# Mutations in a minibinder directed at GroES

The target was the co-chaperonin GroES.

Target sequence: MSLRPLHDRVIVKRIESETTTASGIVIPDNAAEKPDQGVVLAVGPGKKNDKGELSVLSVKVGDRVLFGKYSGQTVKVNGDELLVMKEDDLFAVVEK

Starting binder sequence: SPAALERRAEELIAEARRKGFAEPRRISDLMLAFSEGRKNGLMTEQFLRQAVASLREAIRELSQ

Predicted structure:
Amino acid sequence: MSLRPLHDRVIVKRIESETTTASGIVIPDNAAEKPDQGVVLAVGPGKKNDKGELSVLSVKVGDRVLFGKYSGQTVKVNGDELLVMKEDDLFAVVEK
Amino acid sequence: SPAALERRAEELIAEARRKGFAEPRRISDLMLAFSEGRKNGLMTEQFLRQAVASLREAIRELSQ
């Protein structure tokens, strides 16, 4: 099965939140309240503007993004879970 | 073609590794996106073009 995002949708692979300390201990009680992180795997073609030109998305493949815990829709692909999100669901691109 | 784009992406990844660029987060995240795309069947022509473009730009910026 393969996915091709439409319009302003993106496909994101969720990355485990970094809730570990420098010692590597995971503190699961806090992870549910922090924004999730993921890496953009695919970006839709965008939406057409009034002139018929595609309005491209602000994110690209490989961007690391922040989003809300309950944002998007989870889809299983080959036993893995991916997120189908709208651009508007993304809070920010993580830089450096 | 998708096969040619996939080879181009692999070449760019290999170039980044040879130049020591594989450790910066931007390149490591792009490598993750490529490997996860291959694993999950996202290797469309559109994805591959986006991946190649992002890899080329990242290598250019790190080469400055």

Every structure and every effect on binding described here was predicted by computation, not measured.

## 1. Positions 40 and 47

The binder received histidine in place of Asn40, in helix 2, and methionine in place of Phe47, in helix 3. The asparagine had rested on target Leu82, the phenylalanine on target Leu41 and Val61. The model suggested higher affinity than before, and this variant became the template for further mutation.

His40 lay against target Val77, Asp80 and Leu82 and hydrogen-bonded to Asn78 and Asp80, while Met47 covered target Ala42, Val43 and Val61. Either change may have outweighed the packing lost by binder Glu36 and Lys39.

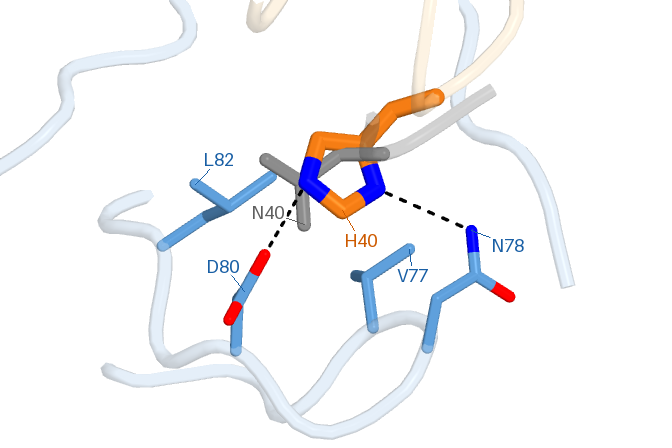
Histidine (orange) in place of Asn40 (gray), with target Val77, Asn78, Asp80 and Leu82 (blue). Here and below, any dashes link polar atoms that lie close in one sampled model; the text counts only contacts that most of the models share.

## 2. Positions 25, 29 and 42

This variant had glutamine in place of Arg25 and threonine in place of Asp29, both in helix 2, and methionine in place of loop residue Leu42. On the target, the arginine had touched the like-charged Arg64 and Lys96, the aspartate Val39 and Arg64, and the leucine Leu3 and Leu41. By prediction, the variant bound about as avidly as before, and the template was kept.

Gln25 hydrogen-bonded to target Arg64 and the Val94 backbone, Thr29 to the backbone of target Gly62, and Met42 reached target Ile11. These gains perhaps offset the loss of the aspartate's salt bridge to Arg64.

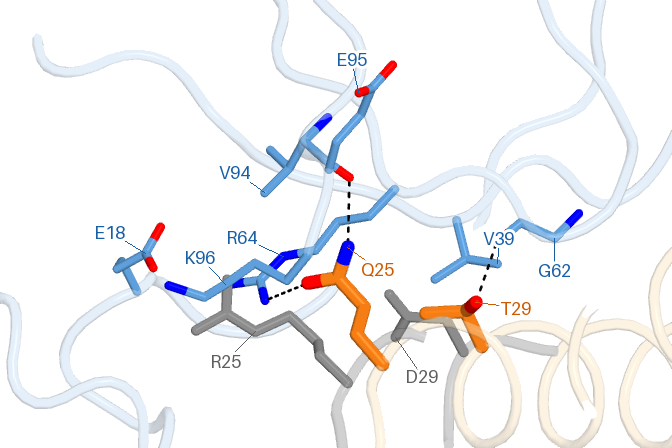
Glutamine in place of Arg25 and threonine in place of Asp29, with target Val39, Gly62, Arg64 and Val94.

## 3. Position 29

Glutamine was tried alone in place of Asp29, which had touched target Val39 and paired with Arg64. The computed binding outcome, relative to the template, was a loss. Gln29 still touched the arginine but lacked the salt bridge and the valine contact, which probably explained the decline.

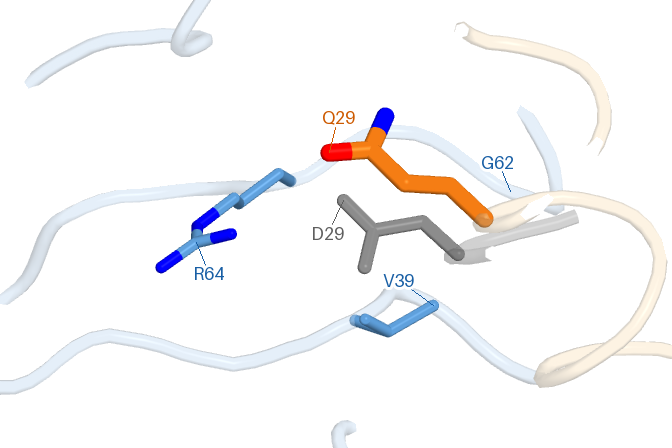
Glutamine in place of Asp29, with target Val39, Gly62 and Arg64.

## 4. Position 42

Glutamine was put in place of Leu42, which had lain against target Leu3 and Leu41. The predicted effect on binding was detrimental. Gln42 met target Ser2, Leu3 and Leu82 and hydrogen-bonded to the Leu3 backbone, but left Leu41. A polar amide was apparently a poor exchange for hydrocarbon among these leucines.

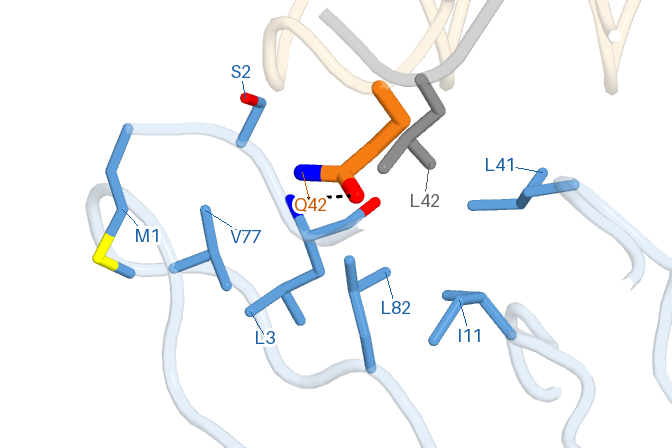
Glutamine in place of Leu42, with target Ser2, Leu3, Leu41 and Leu82.

## 5. Positions 26 and 27

Helix 2 received aspartate in place of Arg26 and glutamine in place of Ile27, neither of which had consistently touched the target in the template. In a word, the prediction was worse. No reliable complex emerged, so contacts could not explain the result; the charge reversal or a disturbance of the binder's fold might have contributed.

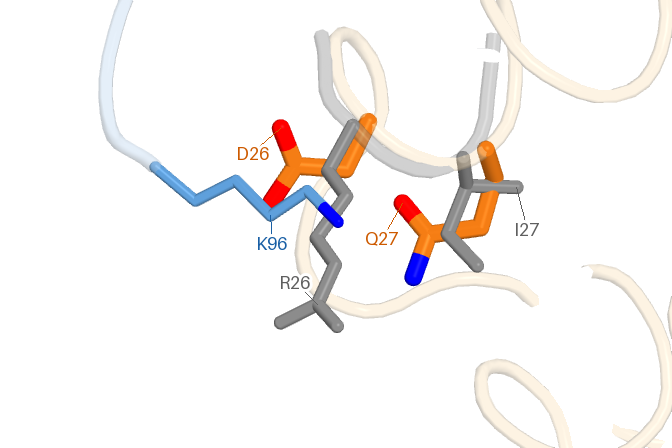
Aspartate in place of Arg26 and glutamine in place of Ile27, with target Lys96.

## 6. Positions 39 and 40

Leucine stood in place of Lys39, which had formed a salt bridge with target Asp80, and methionine in place of His40, which had hydrogen-bonded to target Asn78 and Asp80. The model suggested much lower affinity and could not place the binder with confidence. Nonpolar side chains at this end of helix 2 presumably left those polar target groups without partners.

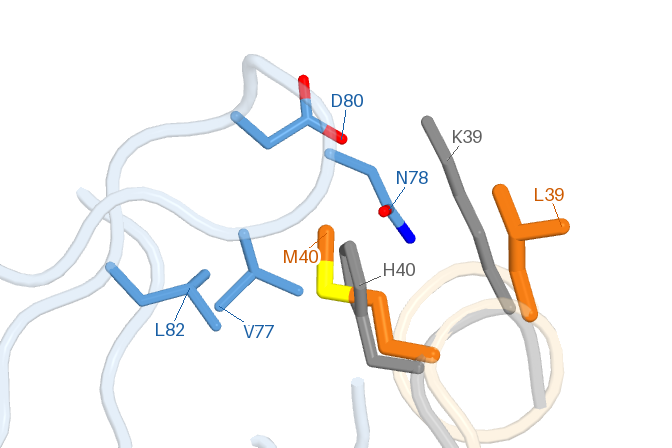
Leucine in place of Lys39 and methionine in place of His40, with target Val77, Asn78, Asp80 and Leu82.

## 7. Position 29

Glutamate in place of Asp29 lengthened the acidic side chain that had met target Val39 and Arg64. With this mutation, the binder was expected to hold the target less avidly. Glu29 kept the salt bridge but lost the valine contact, suggesting that fit mattered here as well as charge.

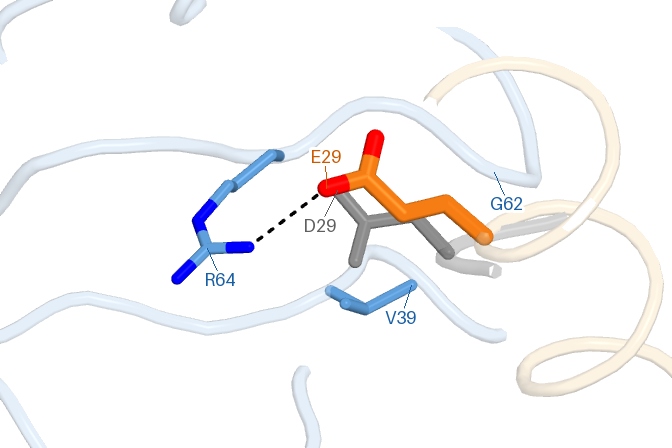
Glutamate in place of Asp29, with target Val39, Gly62 and Arg64.

## 8. Positions 2, 40 and 54

This variant had alanine in place of Pro2 in helix 1, the original asparagine in place of His40, and glycine in place of Ser54 in helix 3. The proline had made no lasting contact, the histidine had engaged target Val77, Asn78, Asp80 and Leu82, and the serine had grazed target Lys60. The predicted binding outcome was a gain, and all three mutations entered the template.

Asn40 touched target Val77 and Leu82 without the histidine's hydrogen bonds, and Ala2 and Gly54 had no steady partners. Elsewhere, binder Arg26 gained a salt bridge to target Asp63 and a hydrogen bond to the Gly62 backbone. That anchoring may have helped, but no single mutation could be credited.

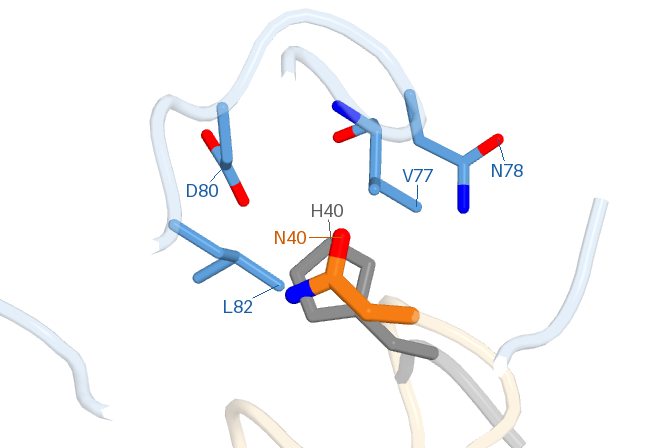
Asparagine in place of His40, with target Val77, Asn78, Asp80 and Leu82.

## 9. Positions 29 and 41

Glutamate in place of Asp29, the partner of target Val39 and Arg64, was combined with leucine in place of Gly41, a loop residue that had brushed target Ser2 and Leu3. The modelled effect on binding was unfavorable.

This time Glu29 kept both partners. Leu41 of the binder settled on target Leu3, Ile11 and Leu41, while binder Leu42 left the target's leucines for Arg4. Displacing it may have cost more than was gained, despite new backbone hydrogen bonds to target Leu3.

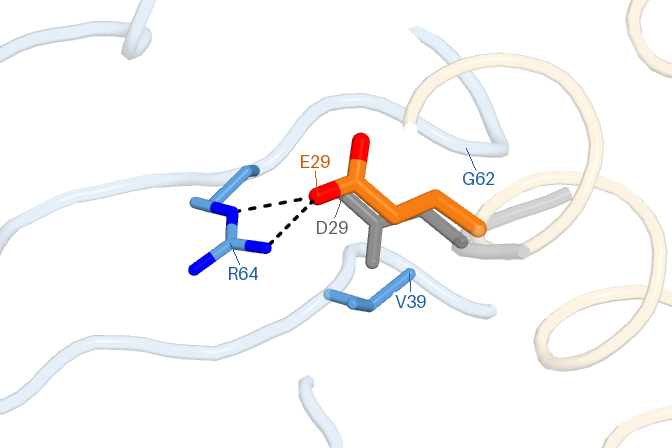
Glutamate in place of Asp29, shown with target Val39, Gly62 and Arg64.

## 10. Positions 26 and 30

Helix 2 carried glutamate in place of Arg26, which had bonded to target Gly62 and Asp63, and phenylalanine in place of Leu30, which had rested on that glycine. In short, the prediction was far worse, with no dependable binding geometry. Glutamate would probably be repelled by target Asp63, and the aromatic ring may have been too bulky so near the target backbone.

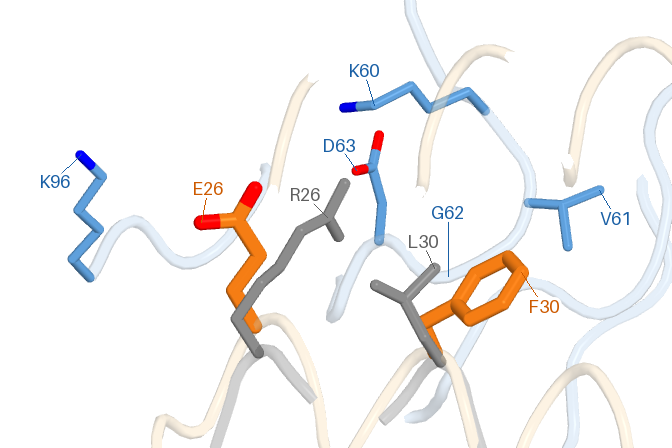
Glutamate in place of Arg26 and phenylalanine in place of Leu30, with target Lys60, Gly62 and Asp63.

## 11. Positions 47 and 50

Helix 3 received tyrosine in place of Met47 and alanine in place of Gln50. Both old residues had touched target Val61, and the glutamine had also hydrogen-bonded to its backbone and leaned on target Lys60. The model suggested far lower affinity and left the binder's placement uncertain. A rigid ring may have fitted poorly where methionine could flex, and alanine's side chain could offer no hydrogen bond.

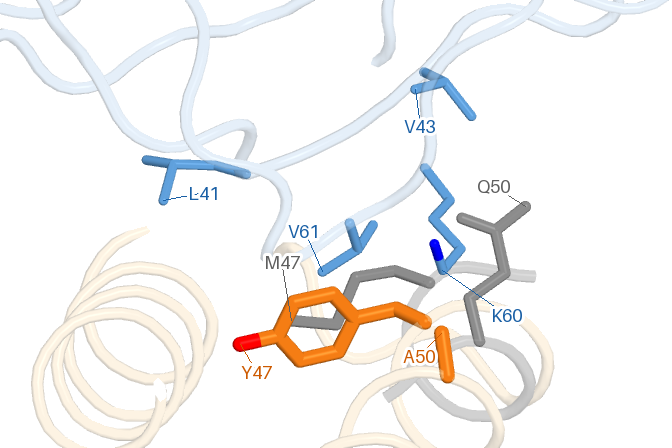
Tyrosine in place of Met47 and alanine in place of Gln50, with target Leu41, Val43, Lys60 and Val61.

## 12. Positions 30, 36 and 39

The mutations were methionine in place of Leu30, glutamine in place of Glu36 and leucine in place of Lys39. On the target, the old residues had met Gly62, Lys13 and Leu41, and Asn78 and Asp80, respectively. The variant was predicted to bind much less avidly, and yielded no trustworthy complex. As in variant 6, losing the salt bridge to target Asp80 was a plausible cause, though never tested alone.

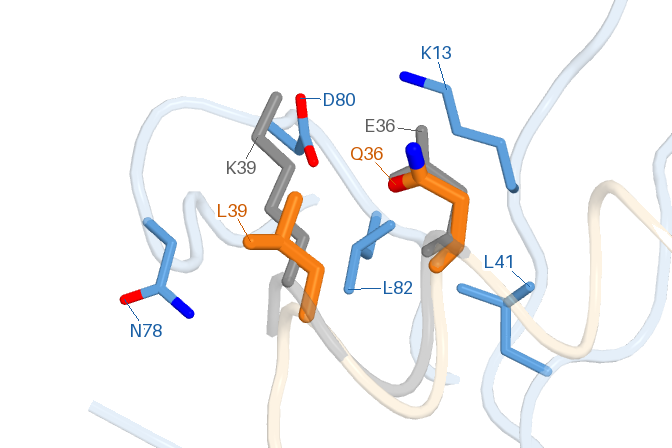
Glutamine in place of Glu36 and leucine in place of Lys39, with target Lys13, Leu41, Asn78 and Asp80.

## 13. Positions 25, 29 and 42

Valine stood in place of Arg25, threonine in place of Asp29 and valine in place of Leu42. The arginine had touched target Arg64, the aspartate had salt-bridged to it, and the leucine had spanned target Leu3, Ile11 and Leu41. Against the template, the computed binding outcome was a large loss.

Val25 touched target Lys96, Thr29 again bonded to the backbone of target Gly62, and Val42 reached only target Leu41. Since threonine had been tolerated in variant 2, the short valines may have failed to compensate for the missing salt bridge.

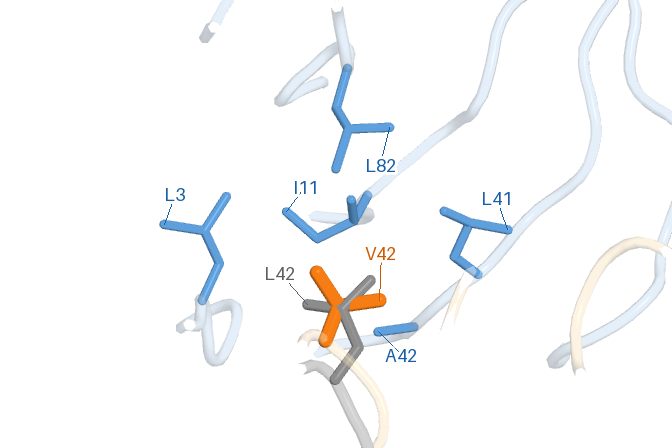
Valine in place of Leu42, with target Leu3, Ile11 and Leu41.

## 14. Position 24

Asparagine was put in place of Pro24, which lay in the loop before helix 2 and had no persistent target contact. The predicted effect on binding was strongly favorable, and the variant became the template. Asn24 had no persistent contact either, so direct interactions did not explain the gain. Asparagine often caps the start of a helix, and may have steadied helix 2 or relieved a constraint imposed by proline.

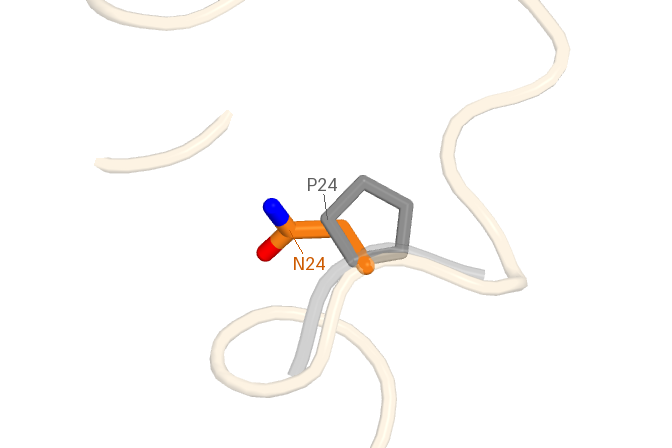
Asparagine in place of Pro24, with no target residue near enough to be drawn.

## 15. Positions 29, 47 and 51

This variant had serine in place of Asp29, asparagine in place of Met47 and valine in place of Ala51. The aspartate had paired with target Arg64, the methionine had covered target Ala42, Val43 and Val61, and the alanine had skimmed the last of these. In a word, predicted binding was worse.

Ser29 exchanged the salt bridge for a hydrogen bond, and Asn47 lost target Val43. Firmer contact between Val51 and target Val61 apparently did not make up the difference.

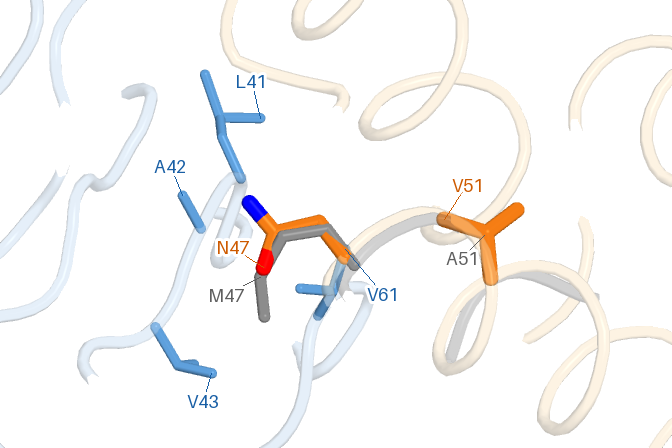
Asparagine in place of Met47 and valine in place of Ala51, with target Ala42, Val43 and Val61.

## 16. Positions 25, 29 and 40

Helix 2 received leucine in place of Arg25, proline in place of Asp29 and isoleucine in place of Asn40. Their respective target partners had been Arg64 and Lys96; Val39 and Arg64; and Val77, Asn78 and Leu82. The model suggested much lower affinity than before.

The binder shifted, leaving Pro29 and Ile40 without steady contacts and Leu25 only grazing the target around Val93. Binder Lys39, Leu42 and Met47 also lost packing. Proline may have distorted the helix, compounding the loss of polar bonds.

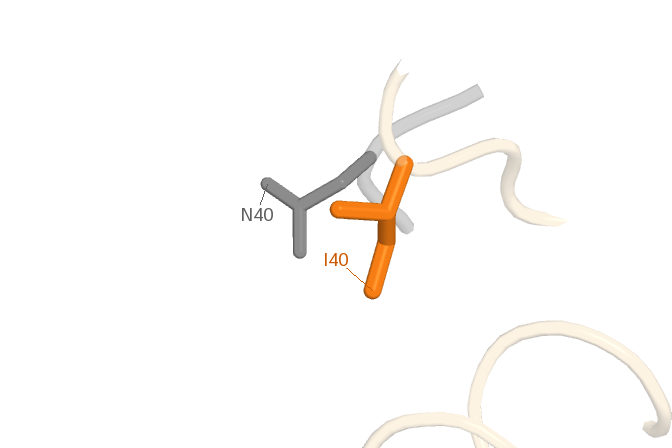
Isoleucine in place of Asn40, with the old binder laid onto the new pose and no target residue near enough to be drawn.

## 17. Positions 29 and 47

Asparagine stood in place of both Asp29, the salt-bridge partner of target Arg64, and Met47, which had covered target Ala42, Val43 and Val61. The binder was expected to hold the target less avidly.

Asn29 kept only target Val39, and Asn47 traded packing against target Val43 for a hydrogen bond to its backbone. Lost charge pairing and nonpolar contact probably outweighed that bond and the new contacts of binder Ala33 and Thr44.

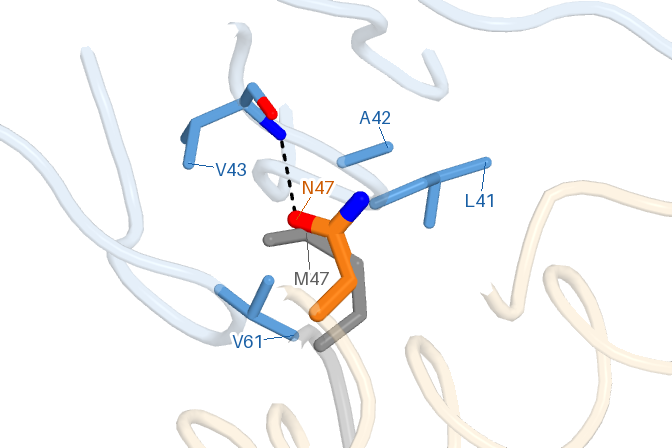
Asparagine in place of Met47, with target Leu41, Ala42, Val43 and Val61.

## 18. Positions 32, 47 and 50

The mutations were isoleucine in place of Leu32, glutamine in place of Met47 and methionine in place of Gln50. On the target, the old residues had touched Val39; Ala42, Val43 and Val61; and Lys60 and Val61, respectively. The predicted binding outcome was a wash, and the template stood.

Ile32 only brushed target Ile15 and Leu41. Gln47 hydrogen-bonded to the backbone of target Val43, while Met50 gained contact with that valine and gave up the bond to target Val61. The two helix 3 positions seemed to have exchanged roles, which could explain the balance.

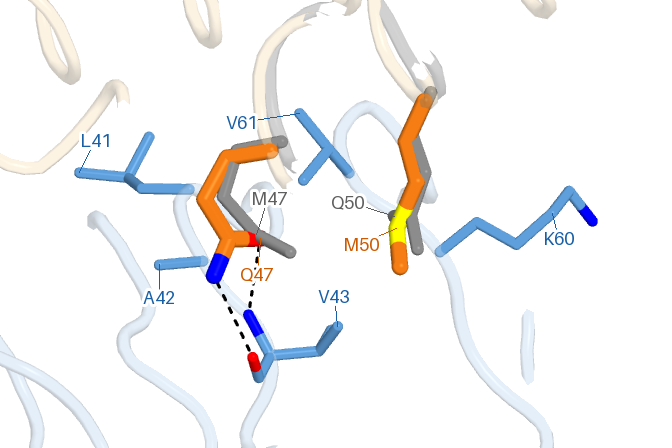
Glutamine in place of Met47 and methionine in place of Gln50, with target Ala42, Val43, Lys60 and Val61.

## 19. Positions 25, 33 and 39

Helix 2 carried isoleucine in place of Arg25, valine in place of Ala33 and histidine in place of Lys39. The arginine had touched target Arg64 and bonded to the Lys96 backbone, the alanine had sat lightly near target Leu41 and Val61, and the lysine had paired with target Asp80. The computed effect on binding was severely detrimental.

Ile25 scarcely reached target Arg64, and His39 engaged target Asn78 without the salt bridge. Val33 pressed on target Leu41 and Val61, but binder Leu30, Leu42 and Met47 lost contacts. The added bulk may have propped the surfaces apart, alongside the loss of charge pairing.

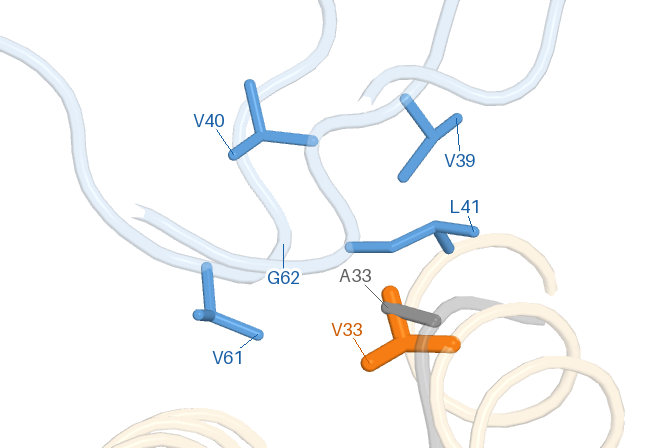
Valine in place of Ala33, with target Val39, Val40, Leu41, Val61 and Gly62.

## The resulting design

Variant 14 was the best overall and was predicted to bind far better than the starting design. It carried alanine in place of Pro2, asparagine in place of Pro24, methionine in place of Phe47 and glycine in place of Ser54.

Final binder sequence: SAAALERRAEELIAEARRKGFAENRRISDLMLAFSEGRKNGLMTEQMLRQAVAGLREAIRELSQ

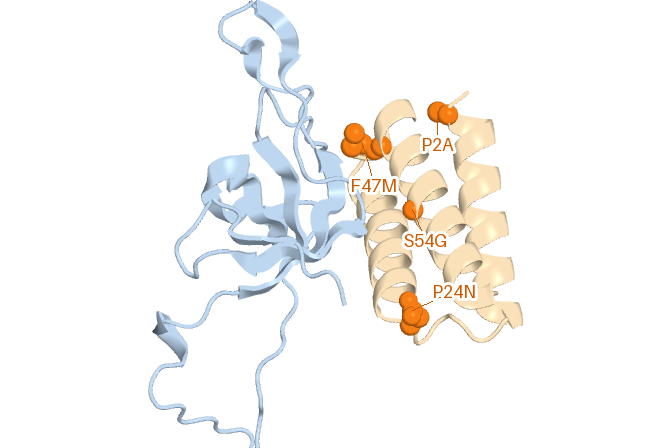
The final complex, with the target pale blue, the binder pale orange and side chains differing from the start as orange spheres.

## What the predictions favored

The predictions favored a nonpolar center flanked by charge pairs. At the center, binder position 42 suited a long hydrophobic side chain against target Leu3, Ile11 and Leu41. Positions 47 and 50 suited a methionine and a glutamine, apparently in either order, over target Val43 and Val61. Along helix 2, binder Arg26, Asp29 and Lys39 paired with target Asp63, Arg64 and Asp80, respectively, although only the aspartate was tested alone. The better designs also kept Arg25, Leu30 and a small Ala33, and had a hydrogen-bonding asparagine or histidine at position 40. Outside the interface, asparagine in place of Pro24 gave a large predicted gain by itself.

The predictions argued against lengthening or neutralizing binder Asp29, and against a polar residue at position 42. Less certainly, because the mutations came in groups, they disfavored an acid at binder position 26, removal of Lys39, aliphatic residues at 25 or 40, valine at 42, asparagine or tyrosine at 47, extra bulk at 30, 33 or 41, and proline within helix 2.